# Reshaping a nanobody against an ABM domain-containing protein from Rubrobacter

The surface covered by this nanobody was a helical face of an ABM domain-containing protein from Rubrobacter. It offered a nonpolar patch of proline, valine, leucine and alanine, along with several arginines, a glutamine and some glutamates.

Target sequence: MFARISTFEGLAEQTAEGIRLARRQLLPVARLQEGFRGMYLMFDPESGRSLAMTLWETEEDMARSEEAVRRARTESAAVAGERVASVERYEVALSEPVTGEEVAGESLGGHDRDASPSAPPDPRP

Starting nanobody: DVQLQESGGGSVQAGGSLTLSCTASGLIDDDDSIGWYRQAPGKERELIATILIKGTTFYKDSVQGRFIITRDNTGDNTKSTVTLQMNRLKPEDTAVYYCNTLVYEEEPGTWGQGTRVTVSS

This is the structural model for those sequences.
């Protein structure tokens, strides 16, 4: 399991908009890439910084996704008025989920019920 | 409430083309990306193409270079049309195709009925 962590900086208003846009812009692009396993989006209200962590099955998957995710990240930041302060890469050494969603950072499939009376399929892989 | 309606599906021979349409009625946030999904028999629905706010497009590798997503929004945002031009179709493209926004994909009432595409070899 591998992680790419992008740091975004701006005014607090710009950071909040950046988080909103990451859900709408960055996440769909990441989900299209082979080996995508999940995303965390984190915000520090004191500094106005935010972090987008994308999770990948293999190092090769993370490397292969770089071009598409970089394009989406740059566009999302530009629309929000933020700057990309850093992009860092890590191997995940430990992941320990504690609830019925097993690994919240690897999968968002369980945060919302995927079977409803209208029977929509689970939109999250 | 946003209501989504897919159309344009059908049966074609391998190598053929189809154009799918998605009409969204109701208010869609201008910031939402819109995506096409497909669900093959016995498989989970998968996102295959998306178009971002500024019109930049992204595709799953299996459809890259063959499928083209386009979006036409009216100025009032009460009606949006998104199309999926599918070229050089393969039997593995056989599925029910859906459109949706990523914000609404978790809500039971936002998915349409889909449009069936069958590609025979």
């Amino acid at each position: 399991m591998f992680a790419r962590i992008s740091t975004f900086e701006g005014l607090a208003e710009q950071t909040a908009e950046g988080i909103r846009l990451a859900r709408r812009q960055l996440l769909p692009v990441a989900r299209l890439q082979e080996g995508f396993r999940g995303m965390y989006l984190m915000f520090d209200p004191e500094s106005g910084r935010s972090l987008a962590m994308t999770l990948w099955e293999t190092e090769e998957d993370m490397a292969r996704s770089e071009e598409a995710v970089r394009r989406a990240r740059t566009e999302s930041a530009a629309v929000a008025g933020e700057r990309v302060a850093s992009v860092e890469r890590y191997e995940v050494a430990l992941s320990e989920p504690v609830t019925g969603e097993e690994v919240a950072g690897e999968s968002l499939g369980g945060h919302d019920r995927d079977a409803s009376p209208s029977a929509p399929p689970d939109p999250r892989p | 409430d946003v209501q989504l309606q897919e159309s344009g599906g059908g049966s074609v021979q391998a190598g053929g083309s189809l154009t799918l349409s998605c009409t969204a009625s109701g208010l869609i946030d201008d910031d939402d990306s819109i995506g096409w999904y497909r669900q093959a028999p016995g498989k989970e629905r998968e996102l295959i193409a998306t178009i971002l706010i500024k019109g930049t497009t992204f595709y799953k590798d299996s459809v890259q270079g063959r499928f083209i997503i386009t979006r036409d929004n009216t100025g009032d945002n009460t009606k949006s049309t998104v199309t999926l031009q599918m070229n050089r179709l393969k039997p593995e493209d056989t599925a029910v195709y859906y459109c949706n926004t990523l914000v609404y994909e978790e809500e039971p009432g936002t998915w349409g009925q889909g449009t069936r595409v069958t590609v025979s070899s």

Residues are numbered sequentially along each chain, without an antibody numbering scheme. All structures and effects on binding came from a prediction model, so they are plausible estimates and not measurements. Each step altered the best design so far, called the reference, and was compared with it.

## 1. Leucine in place of Tyr104

The binder's Tyr104, in CDR3, had no steady contact with the target. With leucine there the design ranked better and became the reference. Leucine made no steady contact either, and the binder's Asp31 stopped packing against target Arg20, so the contacts did not explain the gain.

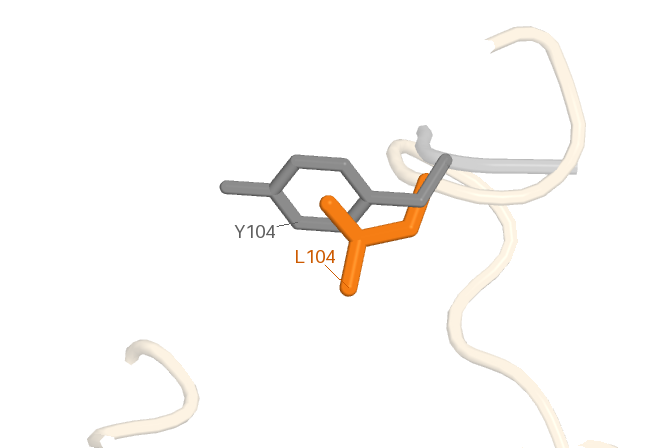
Leucine (orange) in place of Tyr104 (gray), with no target residue, blue in other close-ups, near enough to draw. Here and below, any dashes link polar atoms that lie close in one sampled model; a bond that most other predictions lack is treated as absent in the text.

## 2. Arginine in place of Asp29, threonine in place of Ser33, valine in place of Phe58

In CDR1, Asp29 had no steady contact, while Ser33 hydrogen-bonded to the backbone of target Arg24. In CDR2, Phe58 lay against target Val29, Ala68 and Arg71. The combination was computed to be unfavorable and was dropped.

Thr33 kept the hydrogen bond, but Arg29 sat near the like charges of target Arg20 and Arg24, and Val58 reached only target Val29 and Leu32. Repulsion and the missing ring may have outweighed new CDR2 backbone hydrogen bonds to target Arg71 and Glu75.

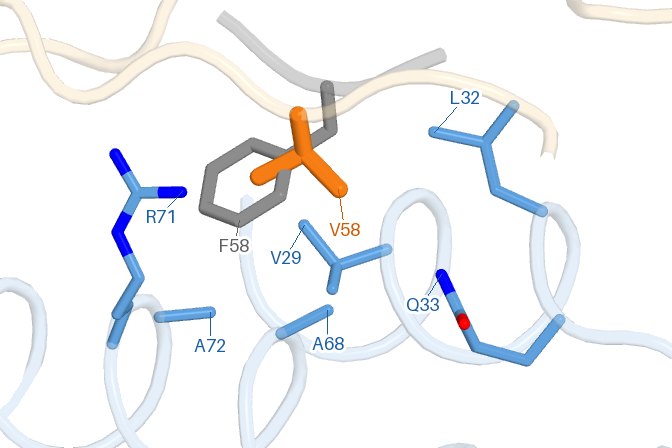
Valine in place of Phe58, with target Val29, Leu32, Ala68, Arg71 and Ala72.

## 3. Asparagine in place of Ile53, valine in place of Phe58, glutamate in place of Val103

The binder's Ile53 rested on target Gln25, its Phe58 on target Val29, Ala68 and Arg71, and its Val103 on target Arg24. This variant ranked far worse, and the reference stood.

Glu103 added a salt bridge to target Arg24, but the binder's Asp32 lost its own, as did its Glu106 with target Arg23. Asn53 only grazed the target, and Val58 again met target Val29 and Leu32. Thinner CDR2 packing was a plausible cause, though no substitution was isolated.

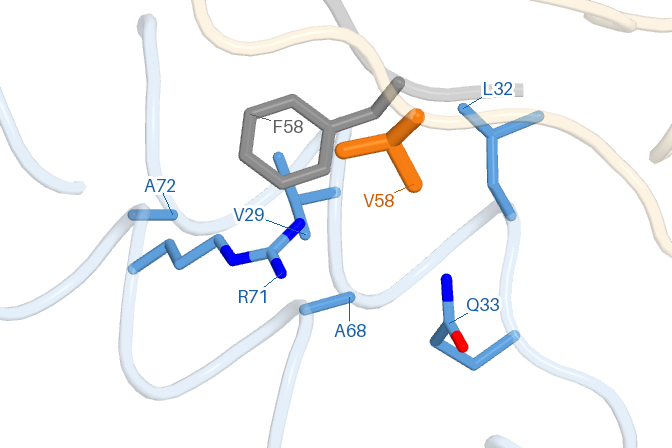
Valine in place of Phe58, beside target Val29, Leu32, Gln33 and Arg71.

## 4. Glycine in place of Lys54

Lys54 in CDR2 leaned on target Glu75 and Val79, and its backbone hydrogen-bonded to that glutamate. Glycine was predicted to destabilize the complex and was not kept. The backbone bond survived but the packing vanished, and extra contacts from the binder's Asp31 apparently did not compensate. Glycine may also have loosened the loop.

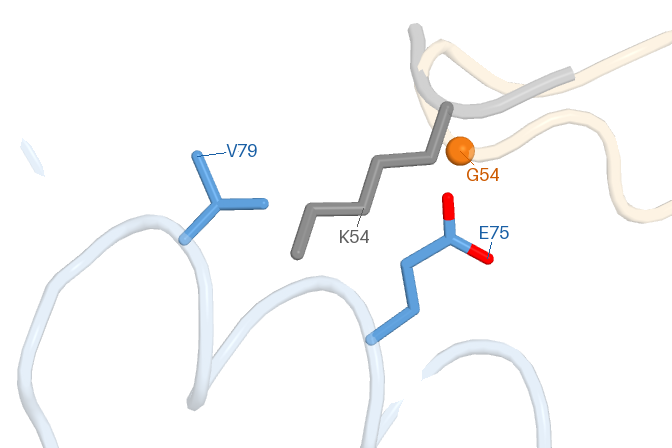
Glycine in place of Lys54, with target Glu75 and Val79.

## 5. Aspartate in place of Ser33, leucine in place of Ile53, tyrosine in place of Glu105

The binder's Ser33 bonded to the backbone of target Arg24, its Ile53 touched target Gln25, and its Glu105 formed a salt bridge with target Arg31. By the model, the variant was far less likely to bind, and it was discarded. It could not be placed reliably, so its contacts were unknown. Tyrosine cannot form that salt bridge, but any of the substitutions could have contributed.

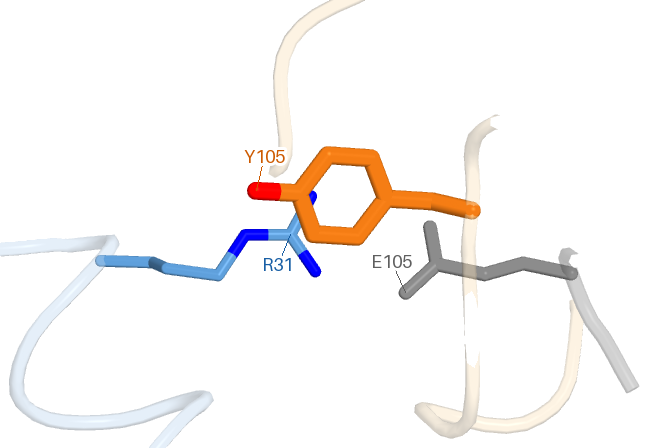
Tyrosine in place of Glu105, overlaid on the reference pose beside target Arg31.

## 6. Asparagine in place of Asp32

Asp32 in CDR1 formed a salt bridge with target Arg24. Its neutral counterpart ranked worse and was set aside. Asn32 still hydrogen-bonded to the arginine, while the binder's Thr50 lost touch with target Leu32. Since aspartate and asparagine are similar in shape, the missing charge was the likely cost.

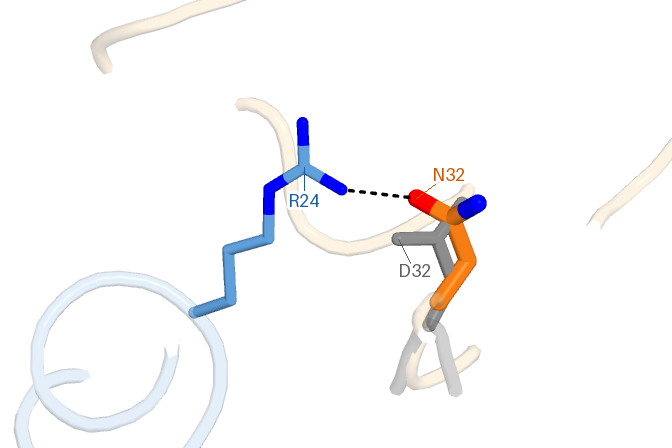
Asparagine in place of Asp32 near target Arg24, with the old binder overlaid on the new pose.

## 7. Glutamate in place of Asp32

The same binder aspartate, paired with target Arg24, was exchanged for a longer acid. The ranking was essentially unchanged, so aspartate stayed. Glu32 kept the salt bridge and also packed against the arginine. Together with step 6, this suggested that charge mattered more than length here.

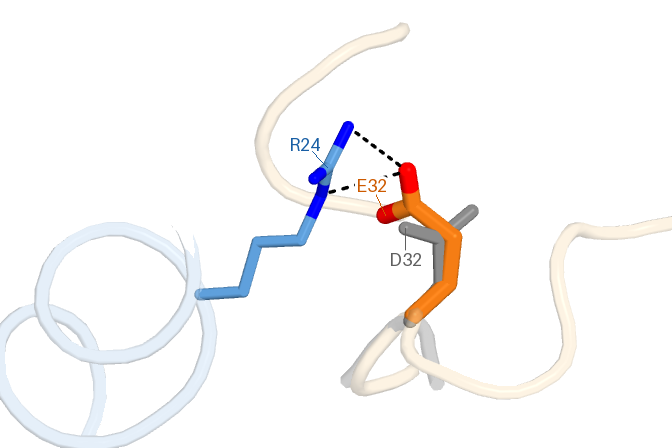
Glutamate in place of Asp32 near target Arg24, with the old binder overlaid on the new pose.

## 8. Valine in place of Ser33, serine in place of Thr56, arginine in place of Glu106

Ser33 in CDR1 hydrogen-bonded to the backbone of target Arg24, Thr56 in CDR2 hydrogen-bonded to target Glu75, and Glu106 in CDR3 made a salt bridge with target Arg23. The set was computed to be favorable, and all three substitutions joined Leu104 in the new reference.

Val33 packed against target Arg24, which gained a backbone hydrogen bond with the binder's Asp31 and lost its salt bridge with the binder's Asp32. Ser56 preserved the bond to target Glu75, and Arg106 lay against target Arg23 despite their like charges. A closer CDR1 fit may have repaid the lost salt bridges, but no single substitution could be credited.

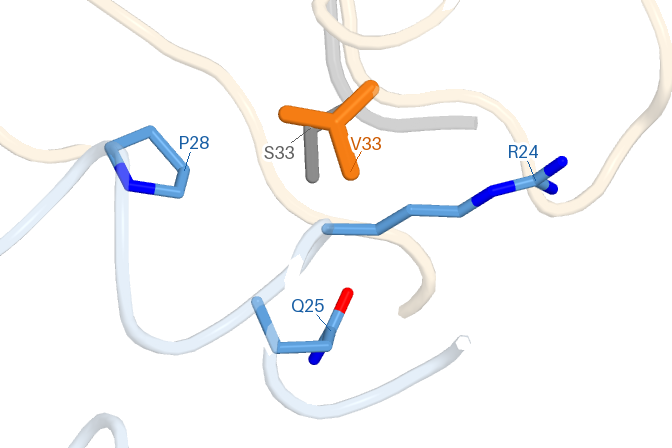
Valine in place of Ser33, with target Arg24, Gln25 and Pro28.

## 9. Glycine in place of Lys54

In the new reference, the binder's Lys54 still touched target Glu75 and Val79. Glycine ranked worse, and lysine was retained. Only the backbone bond to target Glu75 remained. The same result in two backgrounds strengthened the inference that this side chain supported the interface.

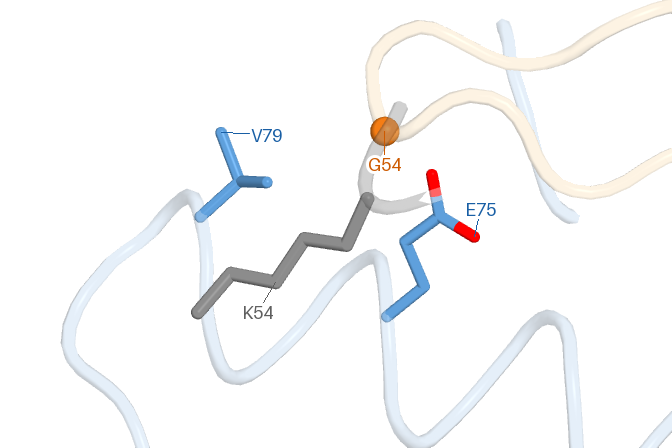
Glycine in place of Lys54, beside target Glu75 and Val79.

## 10. Isoleucine in place of Pro108

Pro108 in CDR3 had no lasting contact with the target. The substitution was computed to be roughly neutral and was not adopted. Isoleucine found no partner either, which probably explained the indifference, although the binder's Asp31 and Thr50 lost contacts.

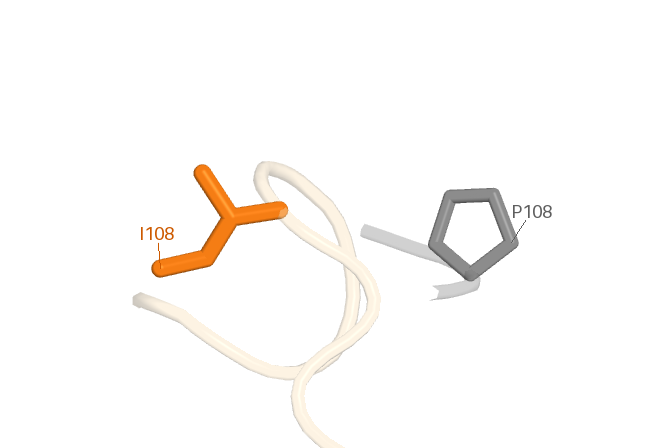
Isoleucine in place of Pro108, with the old binder overlaid on the new pose and no target residue near enough to draw.

## 11. Aspartate in place of Glu107

The binder's neighboring Glu107 also lacked a steady partner. With aspartate the design ranked about the same, leaving the reference as it was. The shorter acid did not engage the target either, so its length presumably mattered little.

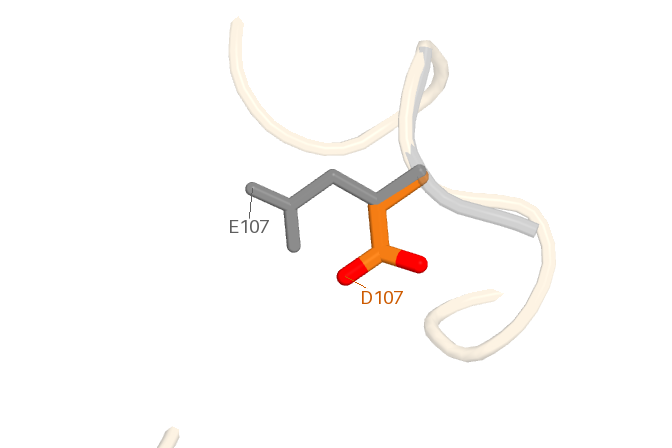
Aspartate in place of Glu107, with no target residue in drawing range.

## 12. Asparagine in place of Arg106

The binder's Arg106 lay against the similarly charged target Arg23. By the model, the asparagine variant was about as likely to bind, and arginine stayed. Asn106 made no steady contact. Lost packing and relieved repulsion may have cancelled, and arginine itself seemed unnecessary for the gain in step 8.

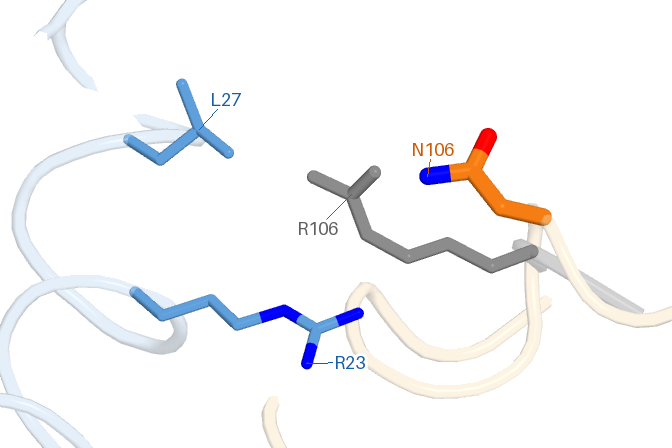
Asparagine in place of Arg106, with target Arg23 and Leu27.

## 13. Glycine in place of Leu102

Leu102 in CDR3 rested on target Pro28. Removing its side chain was predicted to leave the stability of the complex much the same, and the change was not carried forward. Gly102 had no steady contact, suggesting that this packing was dispensable, perhaps because the binder's Leu47 and Thr50 also covered the proline.

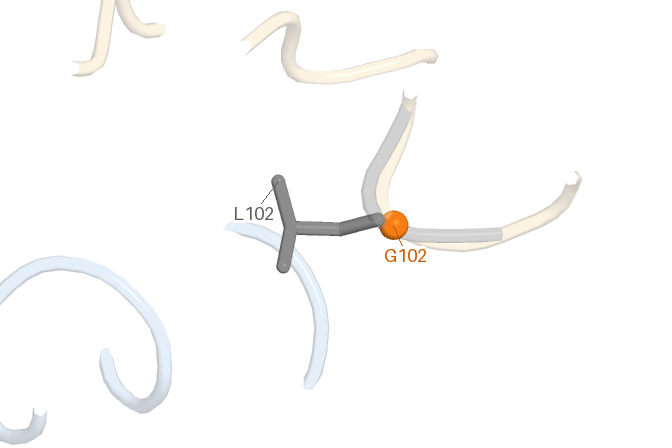
Glycine in place of Leu102, with the old binder overlaid on the new pose and no target residue in drawing range.

## 14. Lysine in place of Phe58

The ring of the binder's Phe58 spanned target Val29, Ala68, Arg71 and Ala72. Lysine was computed to be strongly unfavorable and was rejected. No trustworthy pose emerged, but a flexible, positive side chain probably suited this largely nonpolar site beside an arginine poorly. The result also made the loss of this ring a stronger suspect in steps 2 and 3.

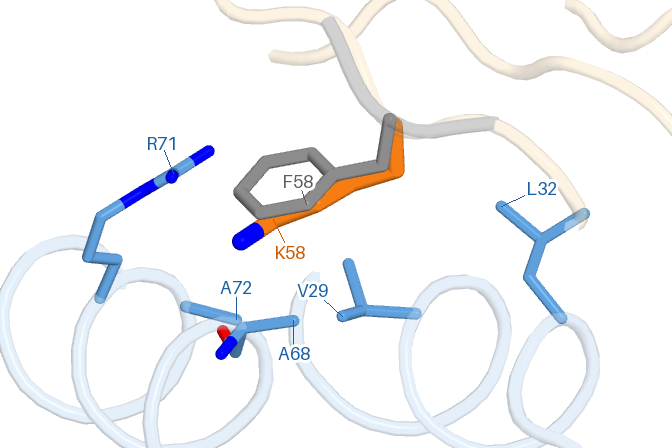
Lysine in place of Phe58, overlaid on the reference pose with target Val29, Leu32, Ala68, Arg71 and Ala72.

## 15. Glycine in place of Lys54, tyrosine in place of Leu102, asparagine in place of Gly109

The binder's Lys54 contacted target Glu75 and Val79, its Leu102 touched target Pro28, and its Gly109 had no steady partner. The variant ranked worse and was dropped.

Tyr102 reached target Pro28 and Arg31, Asn109 stayed unengaged, and Gly54 kept only its backbone bond. Elsewhere in the binder, Asp32 regained its salt bridge, while Thr50 lost its packing and Asp31 its backbone bond. Gly54, already unfavorable alone, may have been enough to explain the result.

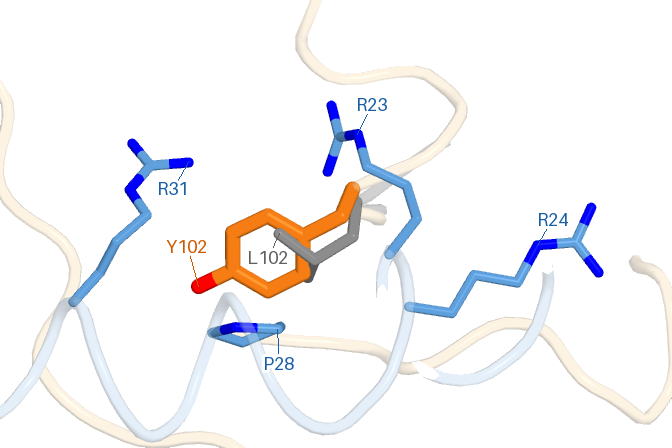
Tyrosine in place of Leu102, with target Arg23, Arg24, Pro28 and Arg31.

## 16. Tyrosine in place of Thr57

Thr57 in CDR2 only brushed target Arg71. The model judged the tyrosine variant less likely to bind, so threonine remained. Tyr57 made the same glancing contact. The binder's Thr50 parted from target Leu32, but that also happened in neutral steps, so the contacts offered no clear explanation.

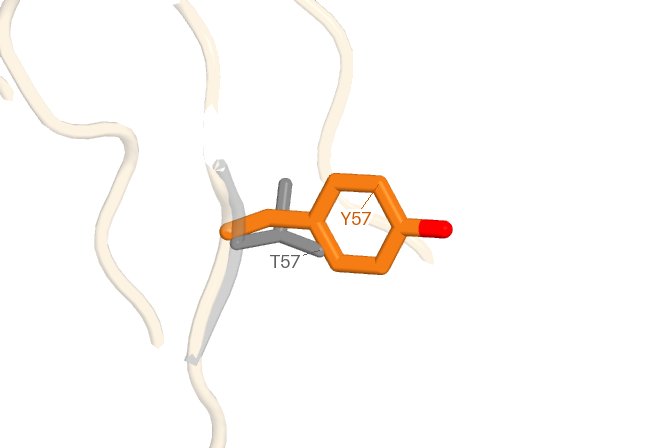
Tyrosine in place of Thr57, with the old binder overlaid on the new pose and no target residue close enough to show.

## 17. Glycine in place of Asp31, serine in place of Thr50, arginine in place of Ser56

The binder's Asp31 formed salt bridges with target Arg20 and Arg24, its Thr50 sat against target Pro28 and Leu32, and its Ser56 hydrogen-bonded to target Glu75. Together the substitutions were predicted to destabilize the complex greatly, and none was kept.

The model gave no dependable placement. Removing an acid from between arginines, trimming nonpolar packing and crowding a small residue's site could each have played a part.

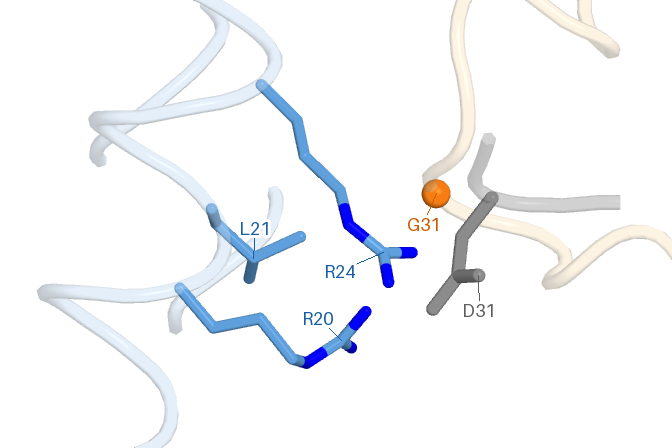
Glycine in place of Asp31, overlaid on the reference pose with target Arg20, Leu21 and Arg24.

## 18. Tyrosine in place of Leu52

Leu52 in CDR2 nestled among target Gln25, Val29 and Glu75. Tyrosine ranked far worse, and leucine stayed. The binding pose became uncertain, possibly because the larger, rigid ring could not fit where leucine had.

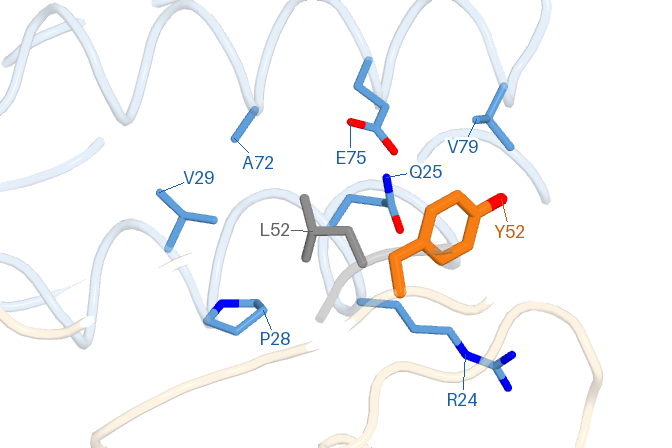
Tyrosine in place of Leu52, overlaid on the reference pose with target Gln25, Pro28, Val29, Ala72 and Glu75.

## The resulting design

The best design overall was the one from step 8, which ranked far better than the start and had a confidently predicted interface. It carried valine in place of Ser33, serine in place of Thr56, leucine in place of Tyr104 and arginine in place of Glu106.

Final nanobody: DVQLQESGGGSVQAGGSLTLSCTASGLIDDDDVIGWYRQAPGKERELIATILIKGSTFYKDSVQGRFIITRDNTGDNTKSTVTLQMNRLKPEDTAVYYCNTLVLEREPGTWGQGTRVTVSS

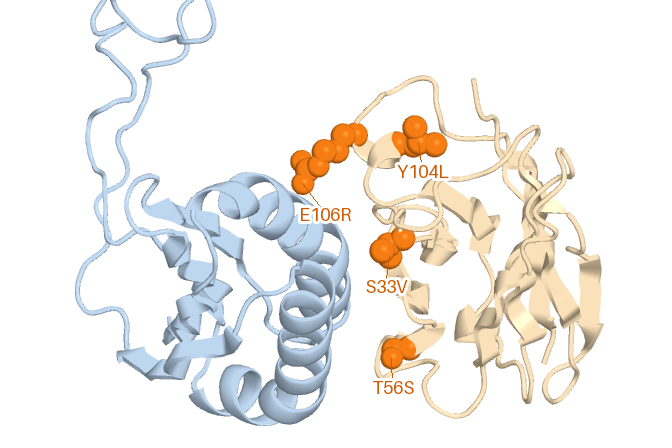
The final complex, with the target pale blue, the binder pale orange and the side chains that differ from the start as orange spheres.

## What this target wants from a binder

The predictions favored a closely fitted CDR2: an aromatic ring at binder position 58 over target Val29, Ala68, Arg71 and Ala72, a leucine-sized residue at 52, and a long side chain such as lysine at 54 against target Glu75 and Val79. The binder's Thr50, Ile53 and framework Leu47 added packing, and a small hydroxyl residue at 56 bonded to target Glu75, although none of these was tested alone.

Toward the target's arginines, the favored design presented acids, with binder Asp31 facing target Arg20 and Arg24 and binder Glu105 facing target Arg31. Its valines at 33 and 103 packed against target Arg24. An acid was also preferred at binder position 32 while that salt bridge existed. In CDR3, leucine was favored over tyrosine at 104 for no visible reason, and positions 102 and 106 to 108 tolerated the single substitutions tried.

The predictions argued against lysine at binder position 58, tyrosine at 52 or 57, and glycine at 54. Less directly, they also argued against shrinking residue 58, removing the acids at 31 and 105, and bringing a positive charge near target Arg20 and Arg24.